Engineer: The target is accessory Sec system protein Asp3 from Streptococcus ratti, possibly just one domain: MYWKRVSNLNYLYGSSIHINGRKIRFYNELMPPSLLIQEWNSLSSYQSNQLQPDLPLLKKGSLYQISSYIQLVPEKSLYVRIEFFDRFSQLIDFKIFKEMTGQFRYPESAYSYRIQLVNAGCQSIEFDHLLLQSCS

The starting design is a 90-residue minibinder: DIRDFLREIKRELRNVKNLRQLRRVLRLMADEIWEKADSMSDREFAEVMQKAQEESQKSFDKIMKKAKKGDGGGDESDEAAKLSKKKKSQ

Where do they meet?

Analyst: Binder helices 2 and 3 cover target loops, including Tyr13, Glu29 to Ser34, Lys98 and Ala120, and strand residues such as Tyr79, Phe94 and Ile96. All structures and binding effects here are computed and would need experimental confirmation.

Engineer: On binder helix 3, Ala46 touches target Phe94, while Gln57 hydrogen-bonds to target Tyr13 and Phe60 rests against it. Does Ala46→Leu + Gln57→Leu + Phe60→Leu make the binder less effective?

Analyst: Yes, it is predicted to be less effective. The leucines keep those neighbours and Leu57 adds target Pro32, but the hydrogen bond to Tyr13 disappears. No single replacement can be blamed.

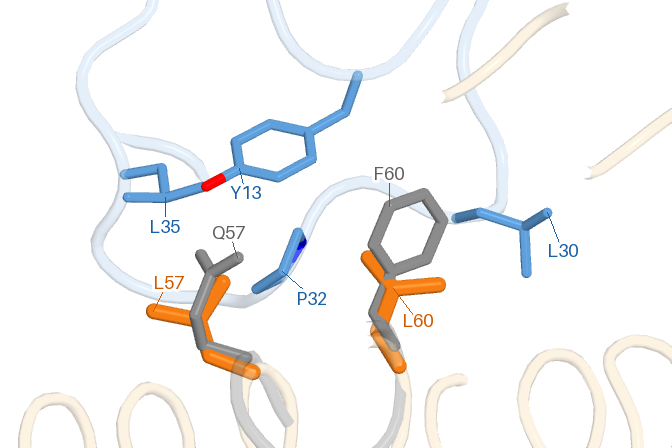
Gln57→Leu and Phe60→Leu near target Tyr13 and Pro32, with old side chains gray, new ones orange and target residues blue. Here and below, any dashes link polar atoms that lie close in one sampled model; only those that persist from model to model count as bonds in the text.

Engineer: Binder Arg27 touches target Pro74 and bonds to Gly121's backbone, Arg43 meets target Phe94, and Met49 contacts target Pro33, Ser34, Tyr79 and Ala120. Does Arg27→Tyr + Arg43→Met + Met49→Tyr tighten or loosen the modelled complex?

Analyst: It loosens it greatly, leaving no reliable arrangement. Rigid rings may fit poorly where flexible chains lay.

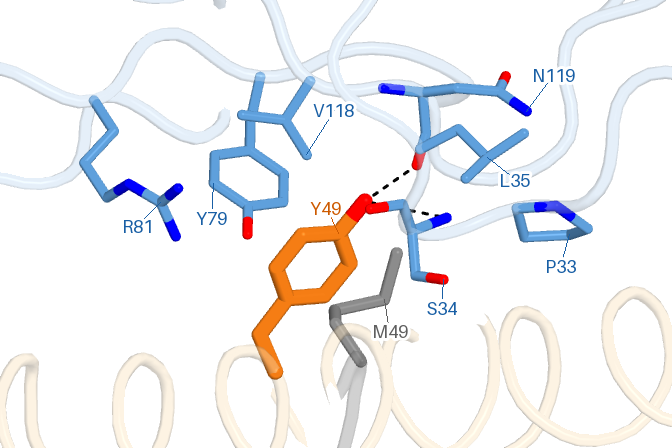
Met49→Tyr near target Pro33, Ser34 and Tyr79.

Engineer: Binder Ala30, on helix 2, grazes target Ala120 and Gly121. Would I regret ordering Ala30→Val + Arg43→Ala, which also trims the side chain on target Phe94?

Analyst: Not really; predicted binding is about unchanged. Val30 settles against target Pro33, Ala120 and Gly121, while Ala43 hardly reaches Phe94, so gain and loss may cancel.

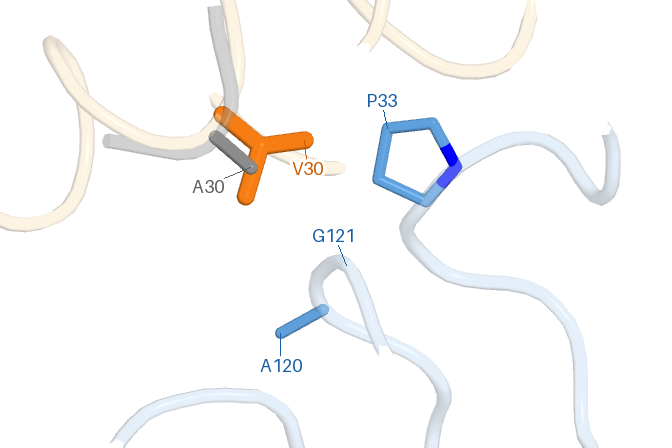
Ala30→Val beside target Pro33, Ala120 and Gly121.

Engineer: Binder Arg23 forms a salt bridge with target Glu29, and Asp42 hydrogen-bonds to target Ile96's backbone. What happens with Arg23→Tyr + Asp42→Pro?

Analyst: Predicted binding deteriorates sharply, and the binder's placement becomes uncertain. Tyrosine lacks the charge and proline constrains the backbone; either could contribute.

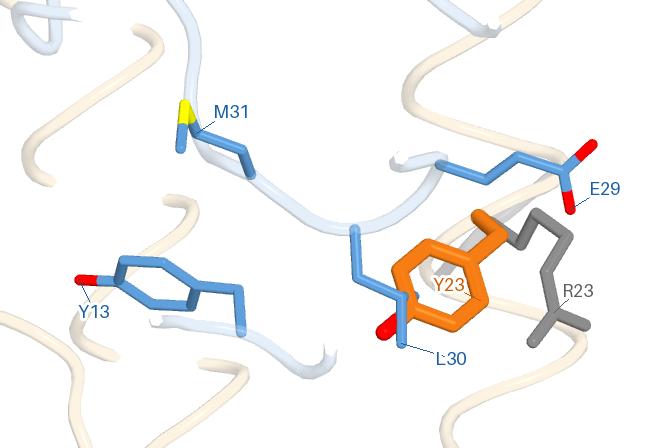
Arg23→Tyr laid onto the earlier design's pose, near target Glu29 and Leu30.

Engineer: Does Asp42→Pro + Glu79→Lys render the binder less effective? It changes that same partner of target Ile96, plus a helix 4 residue without steady target contact.

Analyst: Yes, far less effective in the prediction. Pro42 only skims target Phe94 and Ile96, and binder Arg43 loses Phe94. Proline is the likelier cause, perhaps by altering the start of helix 3.

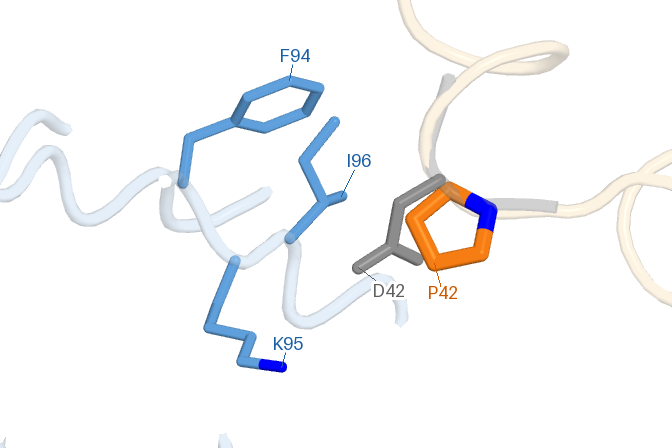
Asp42→Pro near target Phe94, Lys95 and Ile96.

Engineer: Binder Met40, in a loop, bonds through its backbone to target Lys98. Gln53 lies against target Pro33, Ser34 and Leu35, and Gln57 bonds to target Tyr13. Does Met40→Asp + Gln53→Phe + Gln57→His tighten or loosen the complex?

Analyst: It loosens the modelled complex severely. No dependable structure emerges, so crowding of the target loop by phenylalanine is only a guess.

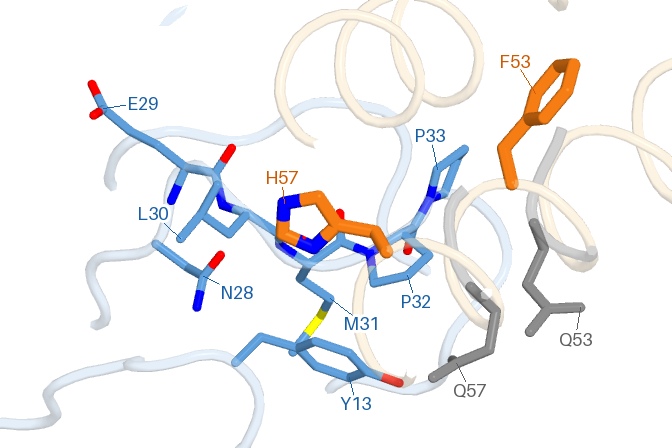
Gln53→Phe and Gln57→His laid onto the earlier design's pose, near target Tyr13, Pro32 and Pro33.

Engineer: Would I regret Gln53→Gly + Lys87→Arg? It removes the side chain against target Pro33 to Leu35 and changes a binder tail residue with no steady partner.

Analyst: No, predicted binding improves, and this candidate becomes the working design. Gly53 only brushes target Pro32 to Ser34, while Arg87 reaches target Leu12. Less bulk against the loop may help, or the tail contact, or both.

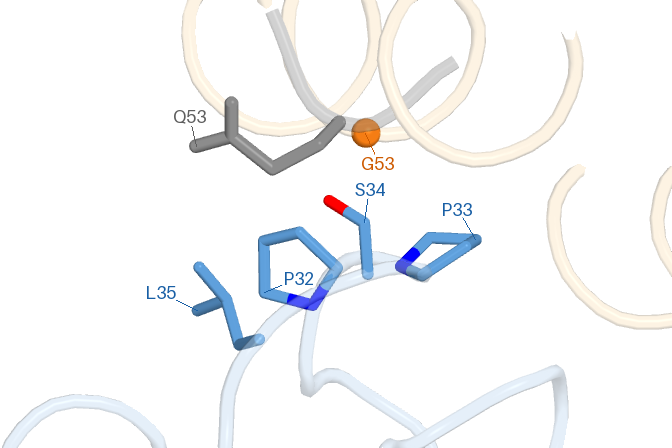
Gln53→Gly beside target Pro32, Pro33, Ser34 and Leu35.

Engineer: From there, what happens with Arg43→Glu + Ser89→Ala? Binder Arg43 touches target Phe94; Ser89, in the tail, has no lasting contact.

Analyst: Binding is expected to stay level. Glu43 still touches Phe94 and Ala89 stays free, suggesting that charge at binder position 43 matters little.

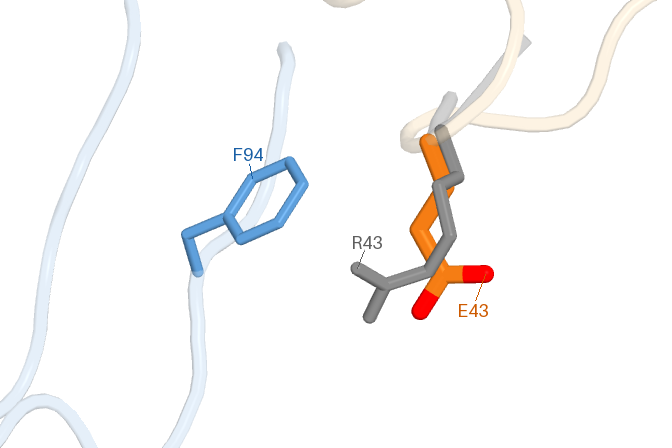
Arg43→Glu beside target Phe94.

Engineer: Does Arg23→Val + Asp42→Trp + Gly53→Leu make the binder less effective? Those positions respectively pair with target Glu29, bond to Ile96 and skim the Pro33 loop.

Analyst: Yes, it is predicted to be much less effective, with no trustworthy placement. Lost polar interactions and added bulk are both plausible causes.

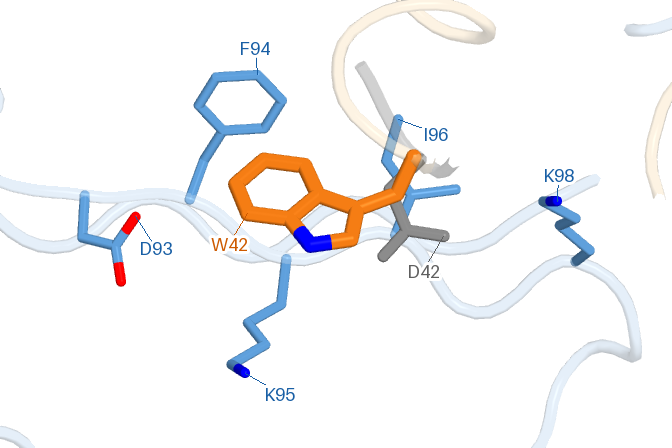
Asp42→Trp near target Phe94, Ile96 and Lys98.

Engineer: Binder Asp42 and Gln57 hydrogen-bond to target Ile96 and Tyr13. Does Asp42→Val + Gln57→Val tighten or loosen things?

Analyst: Neither; the modelled complex is about as tight. Val42 rests on target Ile96 and Val57 on target Pro32. Both bonds vanish, as does binder Met40's to target Lys98, so nonpolar contact may compensate.

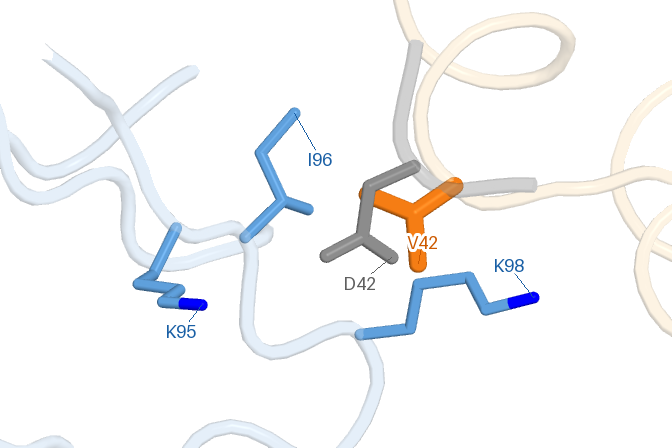
Asp42→Val near target Lys95, Ile96 and Lys98.

Engineer: Binder Leu26, on helix 2, lies against target Leu30. Would I regret Leu26→Arg + Asp42→Glu, which also lengthens the acid bonded to target Ile96?

Analyst: Probably; predicted binding gets worse. Glu42 keeps its bond. Arg26 bonds to Leu30's backbone and touches target Pro32, but neither it nor binder Leu22 now nestles against Leu30. Disrupting that hydrophobic cluster is the likely cost.

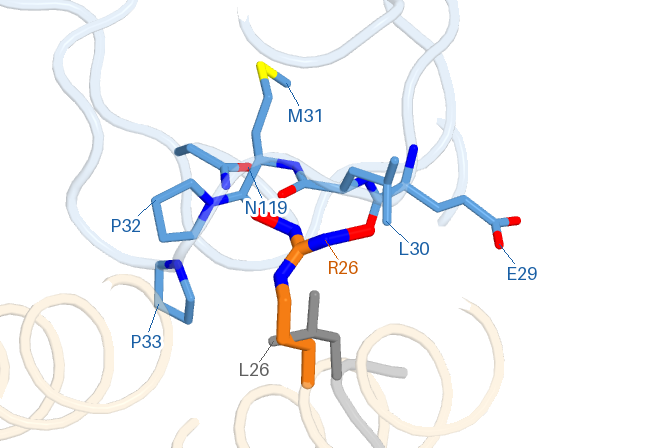
Leu26→Arg near target Leu30 and Pro32.

Engineer: What happens with Ala30→Asp + Gln90→Met? Binder Ala30 grazes target Ala120 and Gly121, and the terminal Gln90 touches target Tyr11.

Analyst: Computed binding stays roughly level. Asp30 makes fuller contact with both neighbours and Met90 keeps Tyr11, while binder Leu22 loses target Leu30. A small acid seems tolerable here.

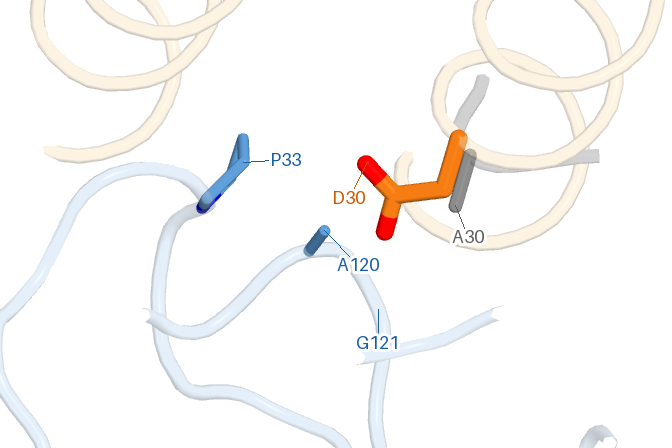
Ala30→Asp beside target Pro33, Ala120 and Gly121.

Engineer: On binder helix 2, Leu22 touches target Leu30 and Arg23 pairs with target Glu29. Trp34 sits among target Lys76, Ser77, Leu78, Lys98 and Ala120, bonding to the backbones of Lys76 and Ala120. Is Leu22→Val + Arg23→Trp + Trp34→Met less effective?

Analyst: Yes, far less, by prediction. Met34 retains only Lys76 and Ala120, without hydrogen bonds. The salt bridge goes, and Trp23 meets target Leu30 as binder positions 19, 22 and 26 lose it. Several anchors seem to fail together.

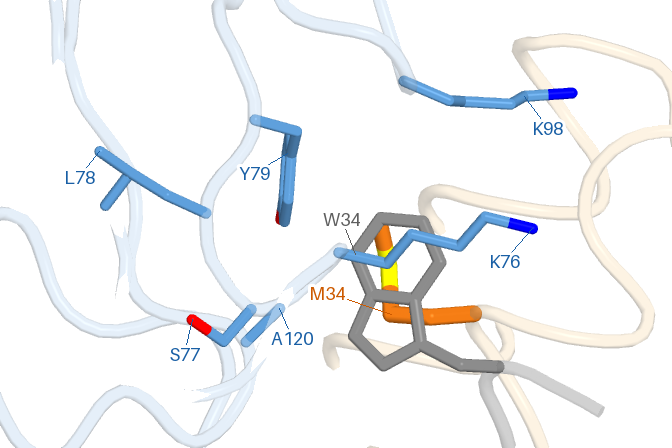
Trp34→Met among target Lys76, Leu78, Lys98 and Ala120.

Engineer: Binder Leu26, Met49 and Gln57 currently meet target Leu30, Ala120 and Tyr13, respectively. Does Leu26→Val + Met49→Leu + Gln57→Asn tighten or loosen the complex?

Analyst: It loosens the modelled complex. Leu49 adds target Tyr79, but Val26 loses Leu30 and Asn57 trades Tyr13 for target Pro32. Valine may be too short, though its effect isn't isolated.

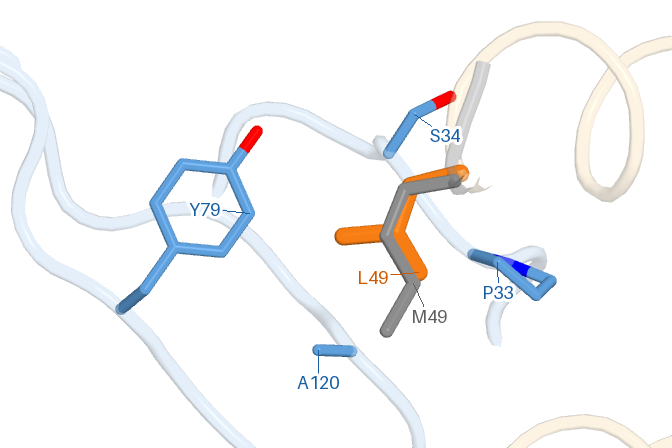
Met49→Leu near target Tyr79 and Ala120.

Engineer: Binder Leu19 touches target Leu30, Ala37's backbone bonds to target Lys98, and Gln50 grazes target Ser34. Would I regret Leu19→Thr + Ala37→Ile + Gln50→Phe?

Analyst: Probably; computed binding weakens. Those contacts persist and Ile37 also leans on Lys98, while binder Leu83 loses target Tyr13. The contacts don't clearly explain the decline.

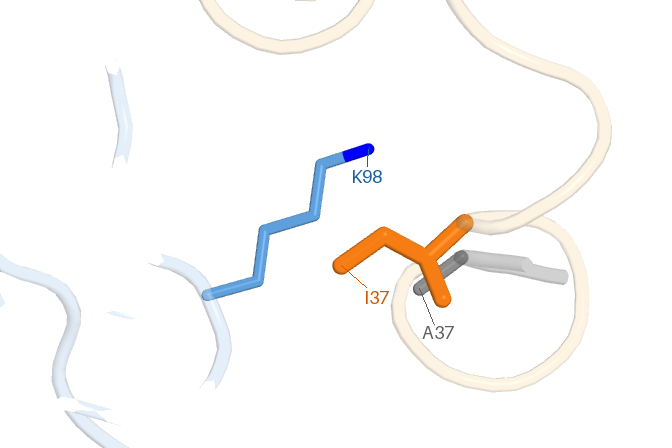
Ala37→Ile beside target Lys98.

Engineer: What happens with Arg23→Tyr + Arg87→Ile, replacing the binder's partners for target Glu29 and Leu12?

Analyst: Predicted binding deteriorates. Tyr23 touches Glu29 and bonds to target Gln123, while Ile87 shifts to target Tyr27, Glu29 and Gln123. These contacts may not repay the lost salt bridge.

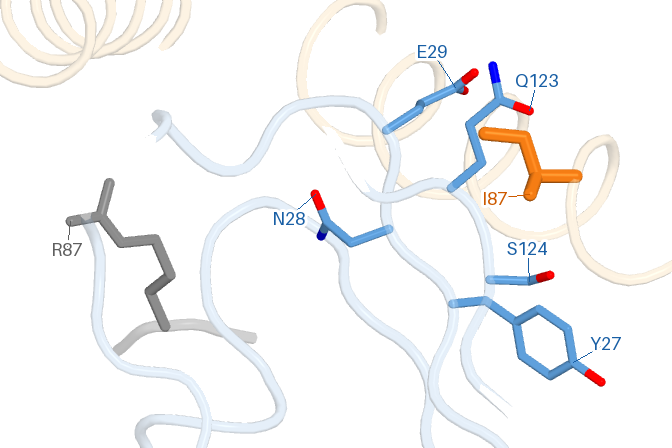
Arg87→Ile near target Tyr27, Glu29 and Gln123, with the old binder laid onto the new pose.

Engineer: Binder Leu13, on helix 1, has no steady target contact; Ala30 grazes target Ala120 and Gly121; Phe60 meets target Tyr13. Does Leu13→Phe + Ala30→Thr + Phe60→Tyr render the binder less effective?

Analyst: No, it is predicted to be more effective, and becomes the working design. Thr30 fits against target Pro33, Ala120 and Gly121, and binder Leu26 and Met49 gain Pro33. Tyr60 keeps Tyr13, and binder Phe13 stays off the interface. Better filling around Pro33 may help, but valine made the same contacts as threonine in a candidate without net gain, so the credit remains open.

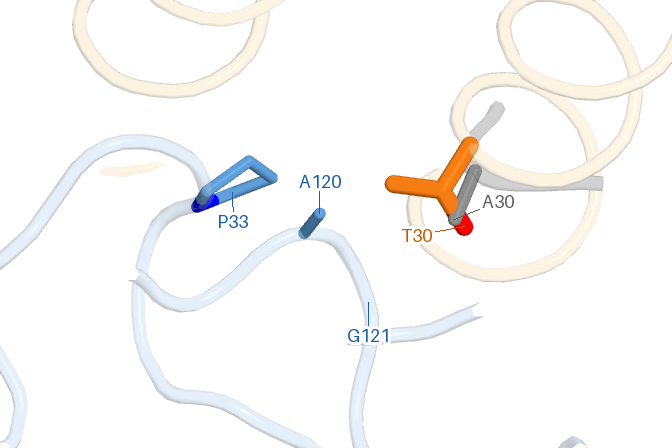
Ala30→Thr beside target Pro33, Ala120 and Gly121.

Engineer: On binder helix 3, Phe45 sits against target Tyr79, Ile96 and Lys98, and Gly53 skims target Pro32 to Ser34. Does Phe45→Arg + Gly53→Ala tighten or loosen the complex?

Analyst: It loosens the modelled complex drastically, leaving no credible arrangement. Arginine probably suits that largely nonpolar patch beside a lysine badly, though alanine could also crowd the loop.

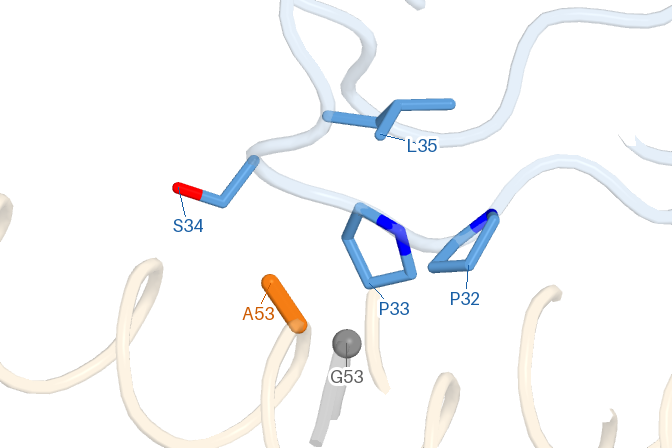
Gly53→Ala near target Pro32, Pro33 and Ser34.

Engineer: What happens with Gly74→Thr + Lys86→Glu? These binder residues, in a loop and helix 4, lack steady target contacts.

Analyst: Binding is expected to stay level. Thr74 remains free and Glu86 merely brushes target Gly14, probably too little to matter.

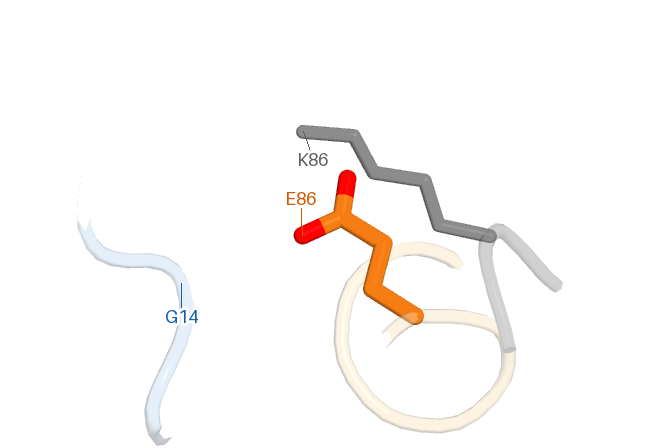
Lys86→Glu near target Gly14.

Engineer: Which design comes out best overall?

Analyst: The one carrying Leu13→Phe + Ala30→Thr + Gln53→Gly + Phe60→Tyr + Lys87→Arg. It has a confidently modelled interface and is predicted to bind better than the start: DIRDFLREIKREFRNVKNLRQLRRVLRLMTDEIWEKADSMSDREFAEVMQKAGEESQKSYDKIMKKAKKGDGGGDESDEAAKLSKKRKSQ

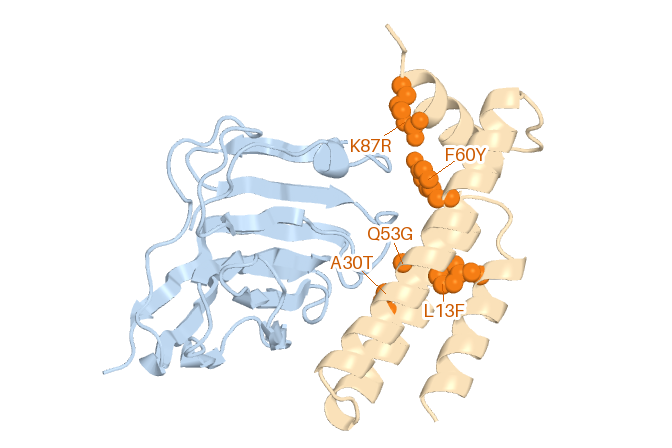
The final complex, with the target pale blue, the binder pale orange and side chains that differ from the start as orange spheres.

Engineer: What does this target want from a binder?

Analyst: On binder helix 2, the predictions favor leucines at 19, 22 and 26 around target Leu30, Arg23 opposite target Glu29, and Arg27 reaching target Gly121. They also favor a modest side chain such as threonine at 30, and Trp34 between target Lys76 and Ala120.

On helix 3, they favor Phe45 against target Tyr79 and Ile96, flexible Met49 and tiny Gly53 along the target's Pro33 loop, and an aromatic at 60 against target Tyr13. Binder position 43 is permissive, and valines at 42 and 57 are tolerated together.

They disfavor proline at 42, arginine or valine at 26, arginine at 45, bulk at 53, and losing Arg23 or Trp34. Since the replacements come in groups, each of these preferences is an inference.